Mutating a minibinder against a Rothia DUF86 protein

The target is a DUF86 domain-containing protein from Rothia, or possibly one domain of it.

Target sequence: MSRPIELRLMDIQEAIDSCFRYQKYLEVSDTQEMALDAILRNLAIIGEAVNHLPKALKDQAPEVEWRAIVGLRNFLVHQYFSVSAEEIQDILNEDLKSLRATVENFINIGGRVEPDGARFLRELSMQEDITHDDENLSLDKPAE

Starting binder sequence: SELRERFKEAAFEIALPIMDEQLPLIREIERGGLDEERRRRVRELAEKMRALRRAYDAFMEANP

Predicted starting complex, target first:
Amino acid sequence: MSRPIELRLMDIQEAIDSCFRYQKYLEVSDTQEMALDAILRNLAIIGEAVNHLPKALKDQAPEVEWRAIVGLRNFLVHQYFSVSAEEIQDILNEDLKSLRATVENFINIGGRVEPDGARFLRELSMQEDITHDDENLSLDKPAE
Amino acid sequence: SELRERFKEAAFEIALPIMDEQLPLIREIERGGLDEERRRRVRELAEKMRALRRAYDAFMEANP
Repeated sequence: MSRPIELRLMDIQEAIDSCFRYQKYLEVSDTQEMALDAILRNLAIIGEAVNHLPKALKDQAPEVEWRAIVGLRNFLVHQYFSVSAEEIQDILNEDLKSLRATVENFINIGGRVEPDGARFLRELSMQEDITHDDENLSLDKPAE
Repeated sequence: SELRERFKEAAFEIALPIMDEQLPLIREIERGGLDEERRRRVRELAEKMRALRRAYDAFMEANP
């Protein structure tokens, strides 16, 4: 069975927080390599986890560039060894800030309105059919 | 080329578990300061990533 949506949202939040925590070390030559690796891994985690979020949940926040975020893993598959710290700064500053605000909002809904909020998030998760979500990491997988 | 793209995918899949082990170690160093065993492991994992980078670069150079 799939990981509960609340846990996926928390995974995304922690990965986003880690990206911003390490962002300042990209400007320091002694720490840049390790910070870049850490940020790139967290970006892949974000892309993978967002891909598993139900479409109905993502439709609640259409201002977020969901396709770009889901595409982060595929971007990294092809660019990991060639991406620059400057390009990574752009991703953090342009794509992740709105995602962070939206994920925080989704988590607060689930936590504040415990019976209805938690049920709502679970119901959105169940609207996604059981097609193996891990297979959606490949953009070439056939539709259901 | 499809061969180059498949190699990029394979290299990334090799990198993922290395990065997965790096992340919690880096977080522990930030929290608790200098643990020699953990710092040694982080350096060891960083060397694995550099070796993967060298293999990646060699493959791409040989398969333009």

All structures here are computed, and every verdict on binding is a prediction drawn from a modeled interface rather than a measurement.

Q: What does changing R to D at position 53, in the binder's second helix, do?

A: It is predicted to be harmful. R53 lies against target F81 and hydrogen-bonds to its backbone, whereas the variant cannot be placed reliably on the target. A short, acidic side chain probably lacks the reach for either role. The starting design remains the parent.

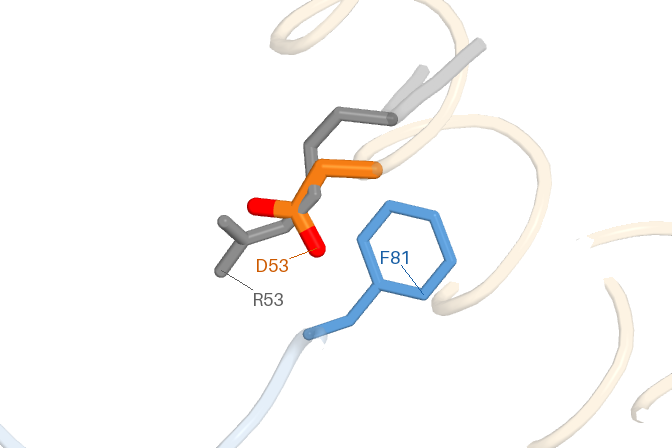
R to D at position 53 near target F81, with the old side chain gray, the new one orange and target residues blue. Only one of the repeated predictions is pictured each time, with dashes for its possible hydrogen bonds; the discussion ignores those that don't recur across predictions.

Q: The next trial changes L to Y at position 16, M to Y at 19 and I to K at 26, all in the first helix. What happens?

A: Predicted binding is severely impaired, and the parent stays. Its L16 touches target R41, M19 touches R41 and Y80, and I26 meets Y22 and M34. The variant has no dependable docked structure. Bulky rings or a charge on a nonpolar patch could be responsible, but their effects cannot be separated.

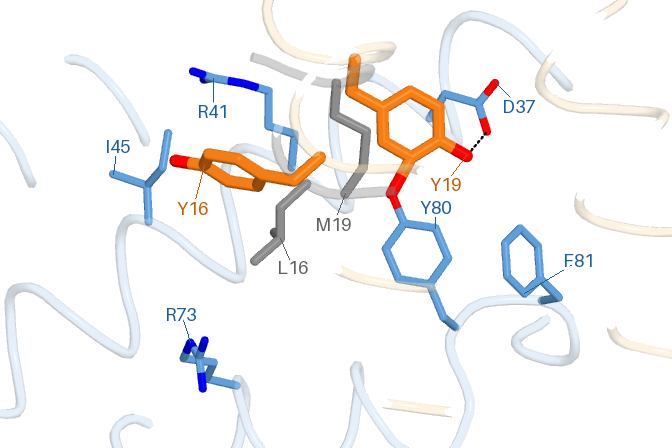
L to Y at 16 and M to Y at 19, with target D37, R41, I45, R73, Y80 and F81.

Q: What about E to K at position 13, D to S at 20 and E to Q at 30, along the same helix?

A: These are predicted to be very harmful and are dropped. In the parent, E13 and D20 form salt bridges with target R73 and R41, while E30 rests on target Y22. No convincing complex emerges, plausibly because three acids are removed opposite an arginine-rich surface.

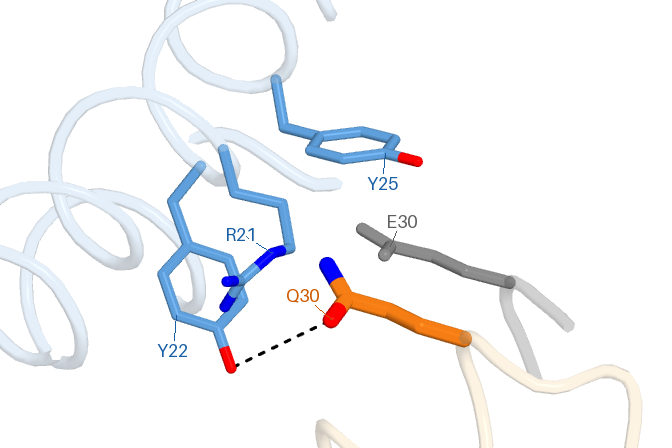
E to Q at 30, with target R21, Y22 and Y25.

Q: How do Q to E at position 22 and G to T at 32, in the first helix, fare with R to K at 53?

A: The set is predicted to improve binding and becomes the parent. Q22 only grazes target D37, but E22 lies against both M34 and D37, despite sharing the latter's charge. K53 keeps the contact with target F81 without the hydrogen bond, and position 32 has no lasting contact before or after. Elsewhere, binder L25 reaches target M34 and binder R39 forms a salt bridge with target D30. Broader coverage may explain the gain, though no single mutation can be credited.

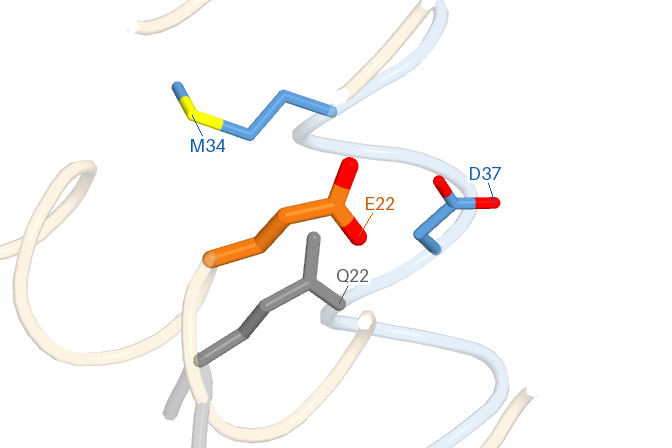
Q to E at 22, with target M34 and D37.

Q: What follows from Y to A at position 56, in the second helix?

A: The mutation is predicted to impair binding, so Y56 stays. Both residues touch target F81, but a methyl group presumably covers much less of it than an aromatic ring does.

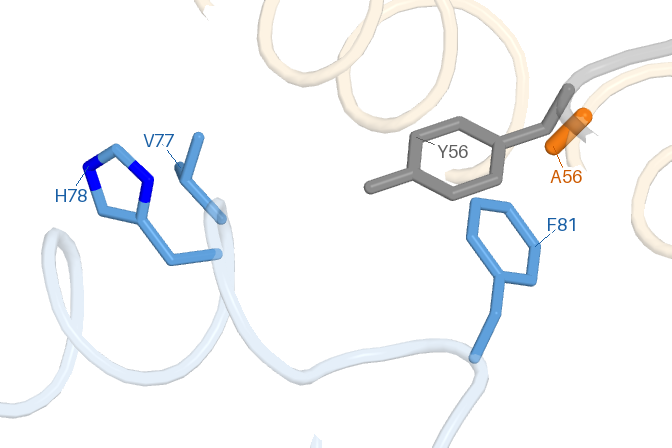
Y to A at 56, with target V77, H78 and F81.

Q: And A to F at position 11, in the first helix?

A: This is predicted to be helpful and joins the parent. Like the alanine, F11 only brushes target F81. Binder I26 gains a contact with target A38 and binder R39 settles against target D30, while binder A15 loses target Y80. The benefit may be indirect, since F11's own contacts do not explain it.

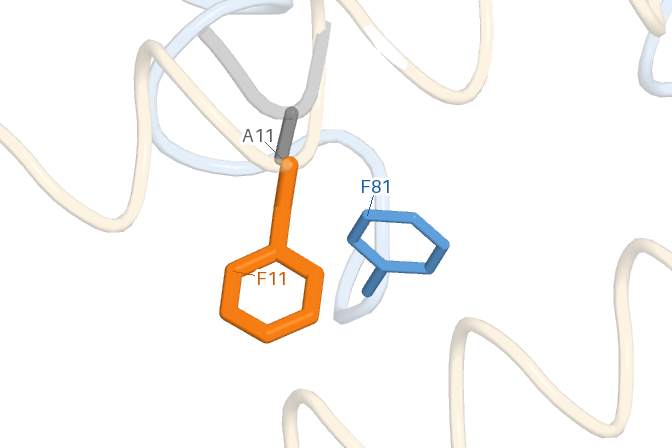
A to F at 11, with target F81.

Q: What is the effect of A to N at position 46, in the second helix?

A: It is predicted to be strongly harmful and is discarded. A46 sits against target E33, and with asparagine the docking becomes uncertain. A larger, polar side chain may not fit where the surfaces come so close.

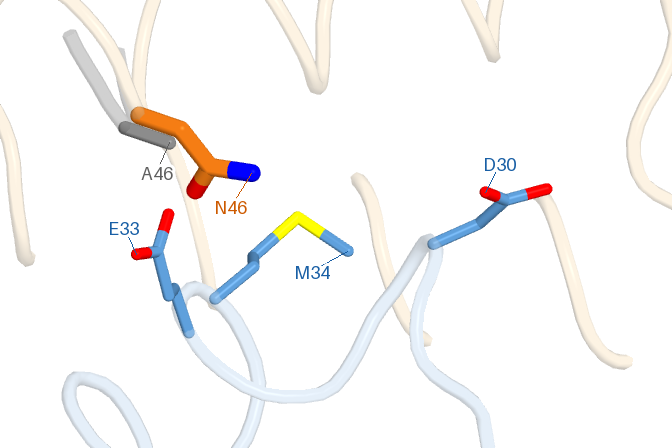
A to N at 46, with target D30, E33 and M34.

Q: How does I to V at position 26, in the first helix, turn out?

A: Predicted binding suffers greatly, so I26 stays. Isoleucine touches target Y22, Y25, M34, A35 and A38, while valine keeps only Y22 and M34. Being one carbon shorter, it seems to underfill this nonpolar pocket, and a new contact between binder E30 and target R21 does not compensate.

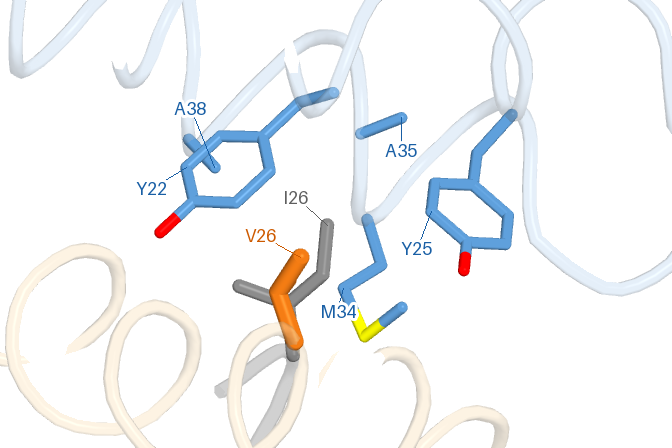
I to V at 26, with target Y22, Y25, M34, A35 and A38.

Q: This trial combines E to K at position 9 and E to I at 22, in the first helix, with V to L at 42, in the second. What results?

A: The combination is predicted to impair binding badly and is set aside. In the parent, E9 meets target V77, E22 meets M34 and D37, and V42 meets M34. The variant finds no reliable placement. Crowding around M34 or the charge reversal might be the cause, but neither is tested alone.

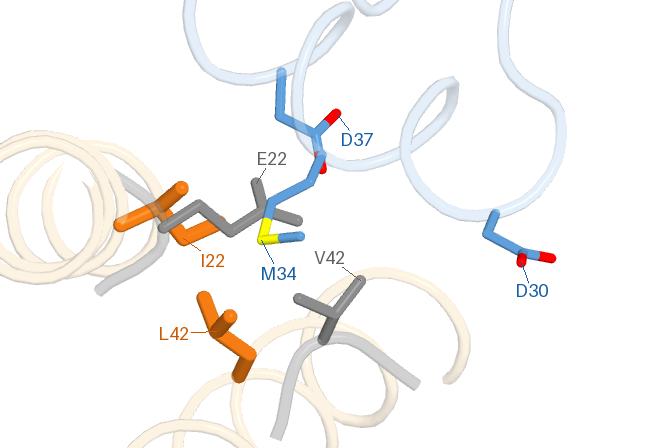
E to I at 22 and V to L at 42, with target D30, M34 and D37.

Q: What does F to Y at position 12, in the first helix, do?

A: It is predicted to improve binding and is carried forward. Both rings lie against target L76, V77 and Y80. The added hydroxyl could suit the polar edge of this patch, but the unchanged contacts leave the gain unexplained.

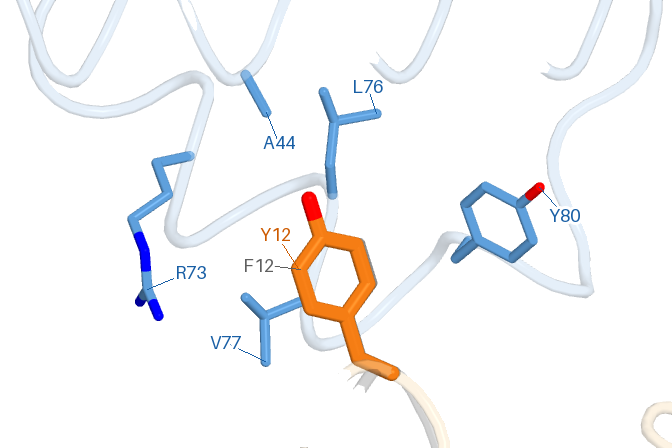
F to Y at 12, with target A44, R73, L76, V77 and Y80.

Q: What about Y to D at position 12?

A: The change is predicted to be very harmful, and Y12 stays. The ring that covers target L76, V77 and Y80 is gone, and no trustworthy complex is obtained. This largely nonpolar patch appears to prefer an aromatic group to a small, charged one.

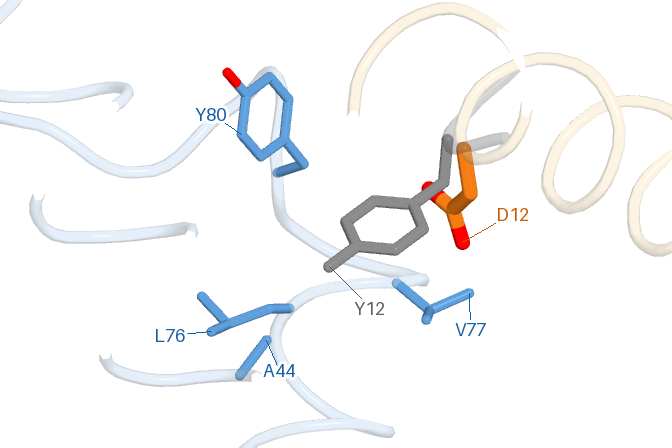
Y to D at 12, overlaid on the parent's pose, with target A44, L76, V77 and Y80.

Q: What comes of P to A at position 24 in the first helix, R to K at 38 in the second, and N to H at 63 in a loop?

A: Together they are predicted to be helpful, giving a new parent. None of these positions holds a stable target contact, before or after. Binder L23 gains target Y22, however, and binder R27 no longer sits near the like-charged target R21. Removing a proline may let the helix sit better, though that mutation is not isolated.

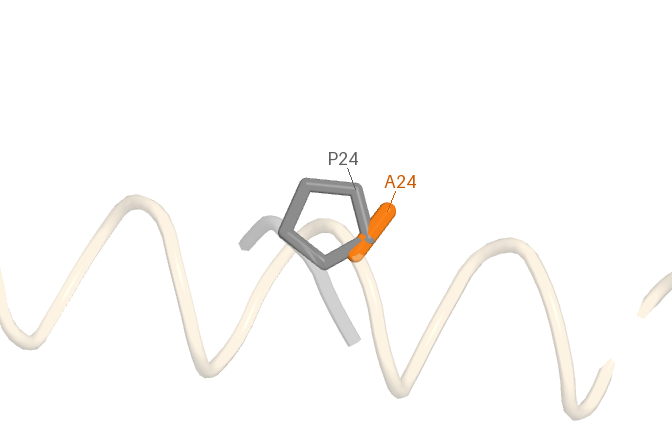
P to A at 24, with no target residue near enough to draw.

Q: How does the binder fare with E to D at position 5 and I to F at 26, in the first helix, plus Y to I at 56, in the second?

A: Binding is predicted to be greatly impaired, and the parent is kept. D5 still touches target H78, I56 still touches F81, and F26 adds A38 to isoleucine's contacts with Y22, Y25, M34 and A35. Yet binder E9 loses target H78, Y12 loses L76, and I29 loses Y25. The larger ring may displace the helix, but either other mutation could contribute.

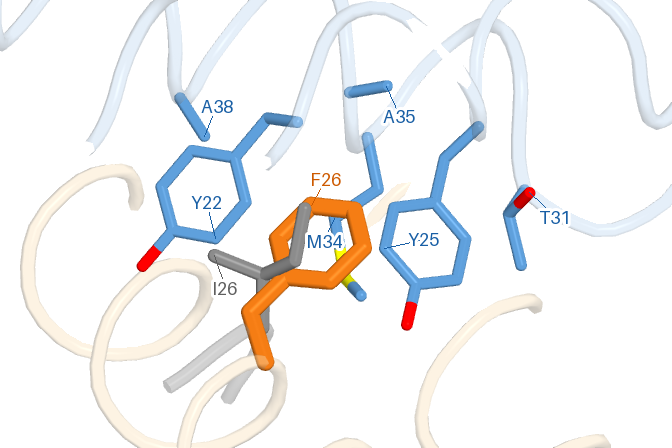
I to F at 26, with target Y22, Y25, T31, M34, A35 and A38.

Q: What happens with L to E at position 34, in the loop between the binder's helices?

A: It is predicted to be highly harmful and is rejected. L34 only skims target T31, yet the variant has no dependable binding position. So faint a contact does not account for this; perhaps the leucine supports the binder's own fold.

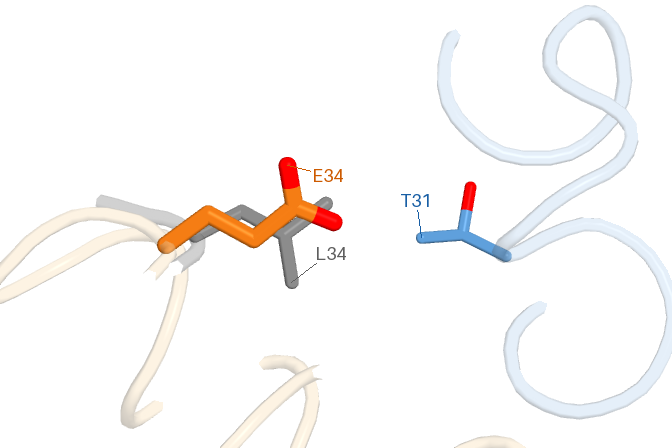
L to E at 34, overlaid on the parent's pose, with target T31.

Q: What of D to Y at position 20, in the first helix, with V to M at 42 and Y to F at 56, in the second?

A: The trio is predicted to impair binding sharply, leaving the parent unchanged. There, D20 pairs with target R41, V42 touches M34, and Y56 touches F81. The variant cannot be docked with any certainty. Losing the salt bridge is a plausible cause, although the other mutations may share the blame.

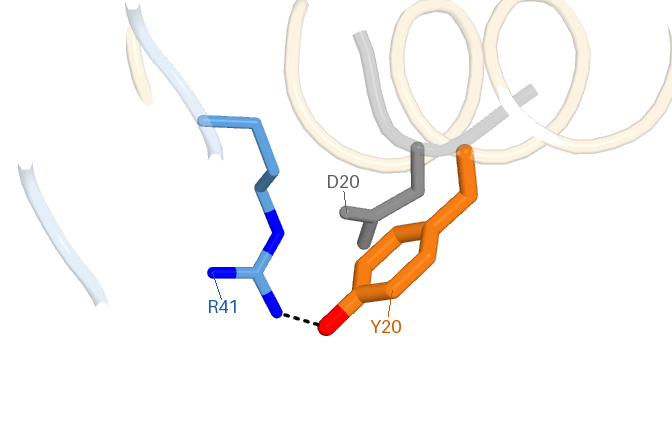
D to Y at 20, with target R41.

Q: What does L to A at position 23, in the first helix, do?

A: It is predicted to be very harmful, so L23 stays. Leucine rests against target Y22 and A38, which alanine hardly reaches. Binder E30 also loses target Y22, and binder A46 loses target E33, suggesting that leucine's bulk helps seat both helices.

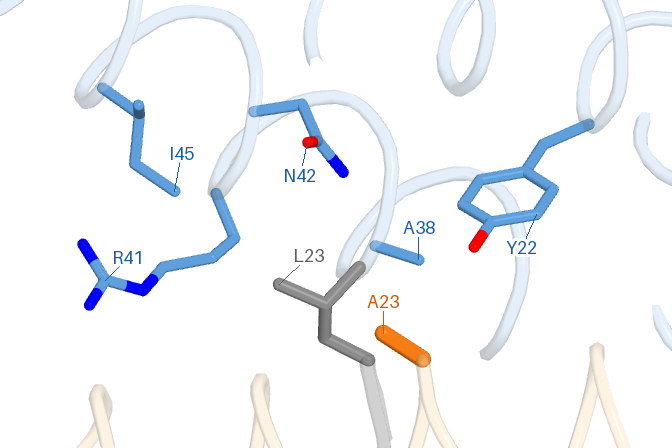
L to A at 23, with target Y22, A38, R41, N42 and I45.

The best design overall is the last parent, predicted to bind far better than the start, with a confidently modeled interface. It carries F11, Y12, E22, A24, T32, K38, K53 and H63.

Final binder sequence: SELRERFKEAFYEIALPIMDEELALIREIERTGLDEEKRRRVRELAEKMRALKRAYDAFMEAHP

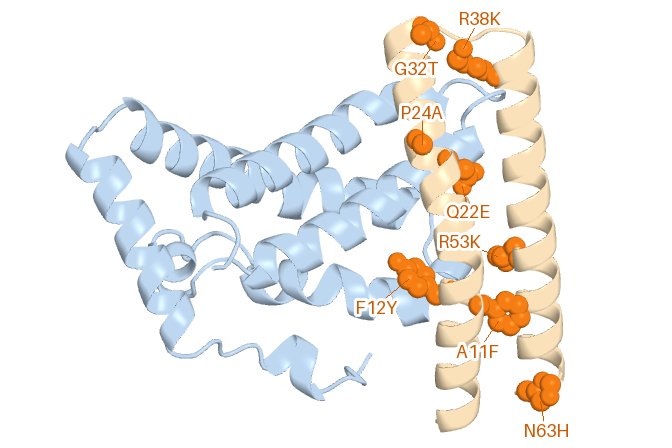
The final complex, with the target pale blue, the binder pale orange and side chains that differ from the start as orange spheres.

The predictions favor a binder that covers two largely nonpolar target patches. Around target Y22, M34 and A38, they favor leucine at binder position 23 and isoleucine at 26. Around target L76, V77, Y80 and F81, they favor tyrosines at 12 and 56, with a long, basic side chain at 53. Position 46 does better with alanine than asparagine, and F11 and L34 are favored despite minimal contact.

Salt bridges join binder D20, E30, R39 and R50 to target R41, R21, D30 and E33, respectively, though none is tested alone. The predictions argue against shrinking the nonpolar anchors and against acids at 12, 34 or 53. More tentatively, since these mutations come only in groups, they discourage removing D20 or adding bulk at 16, 19, 26 or 42.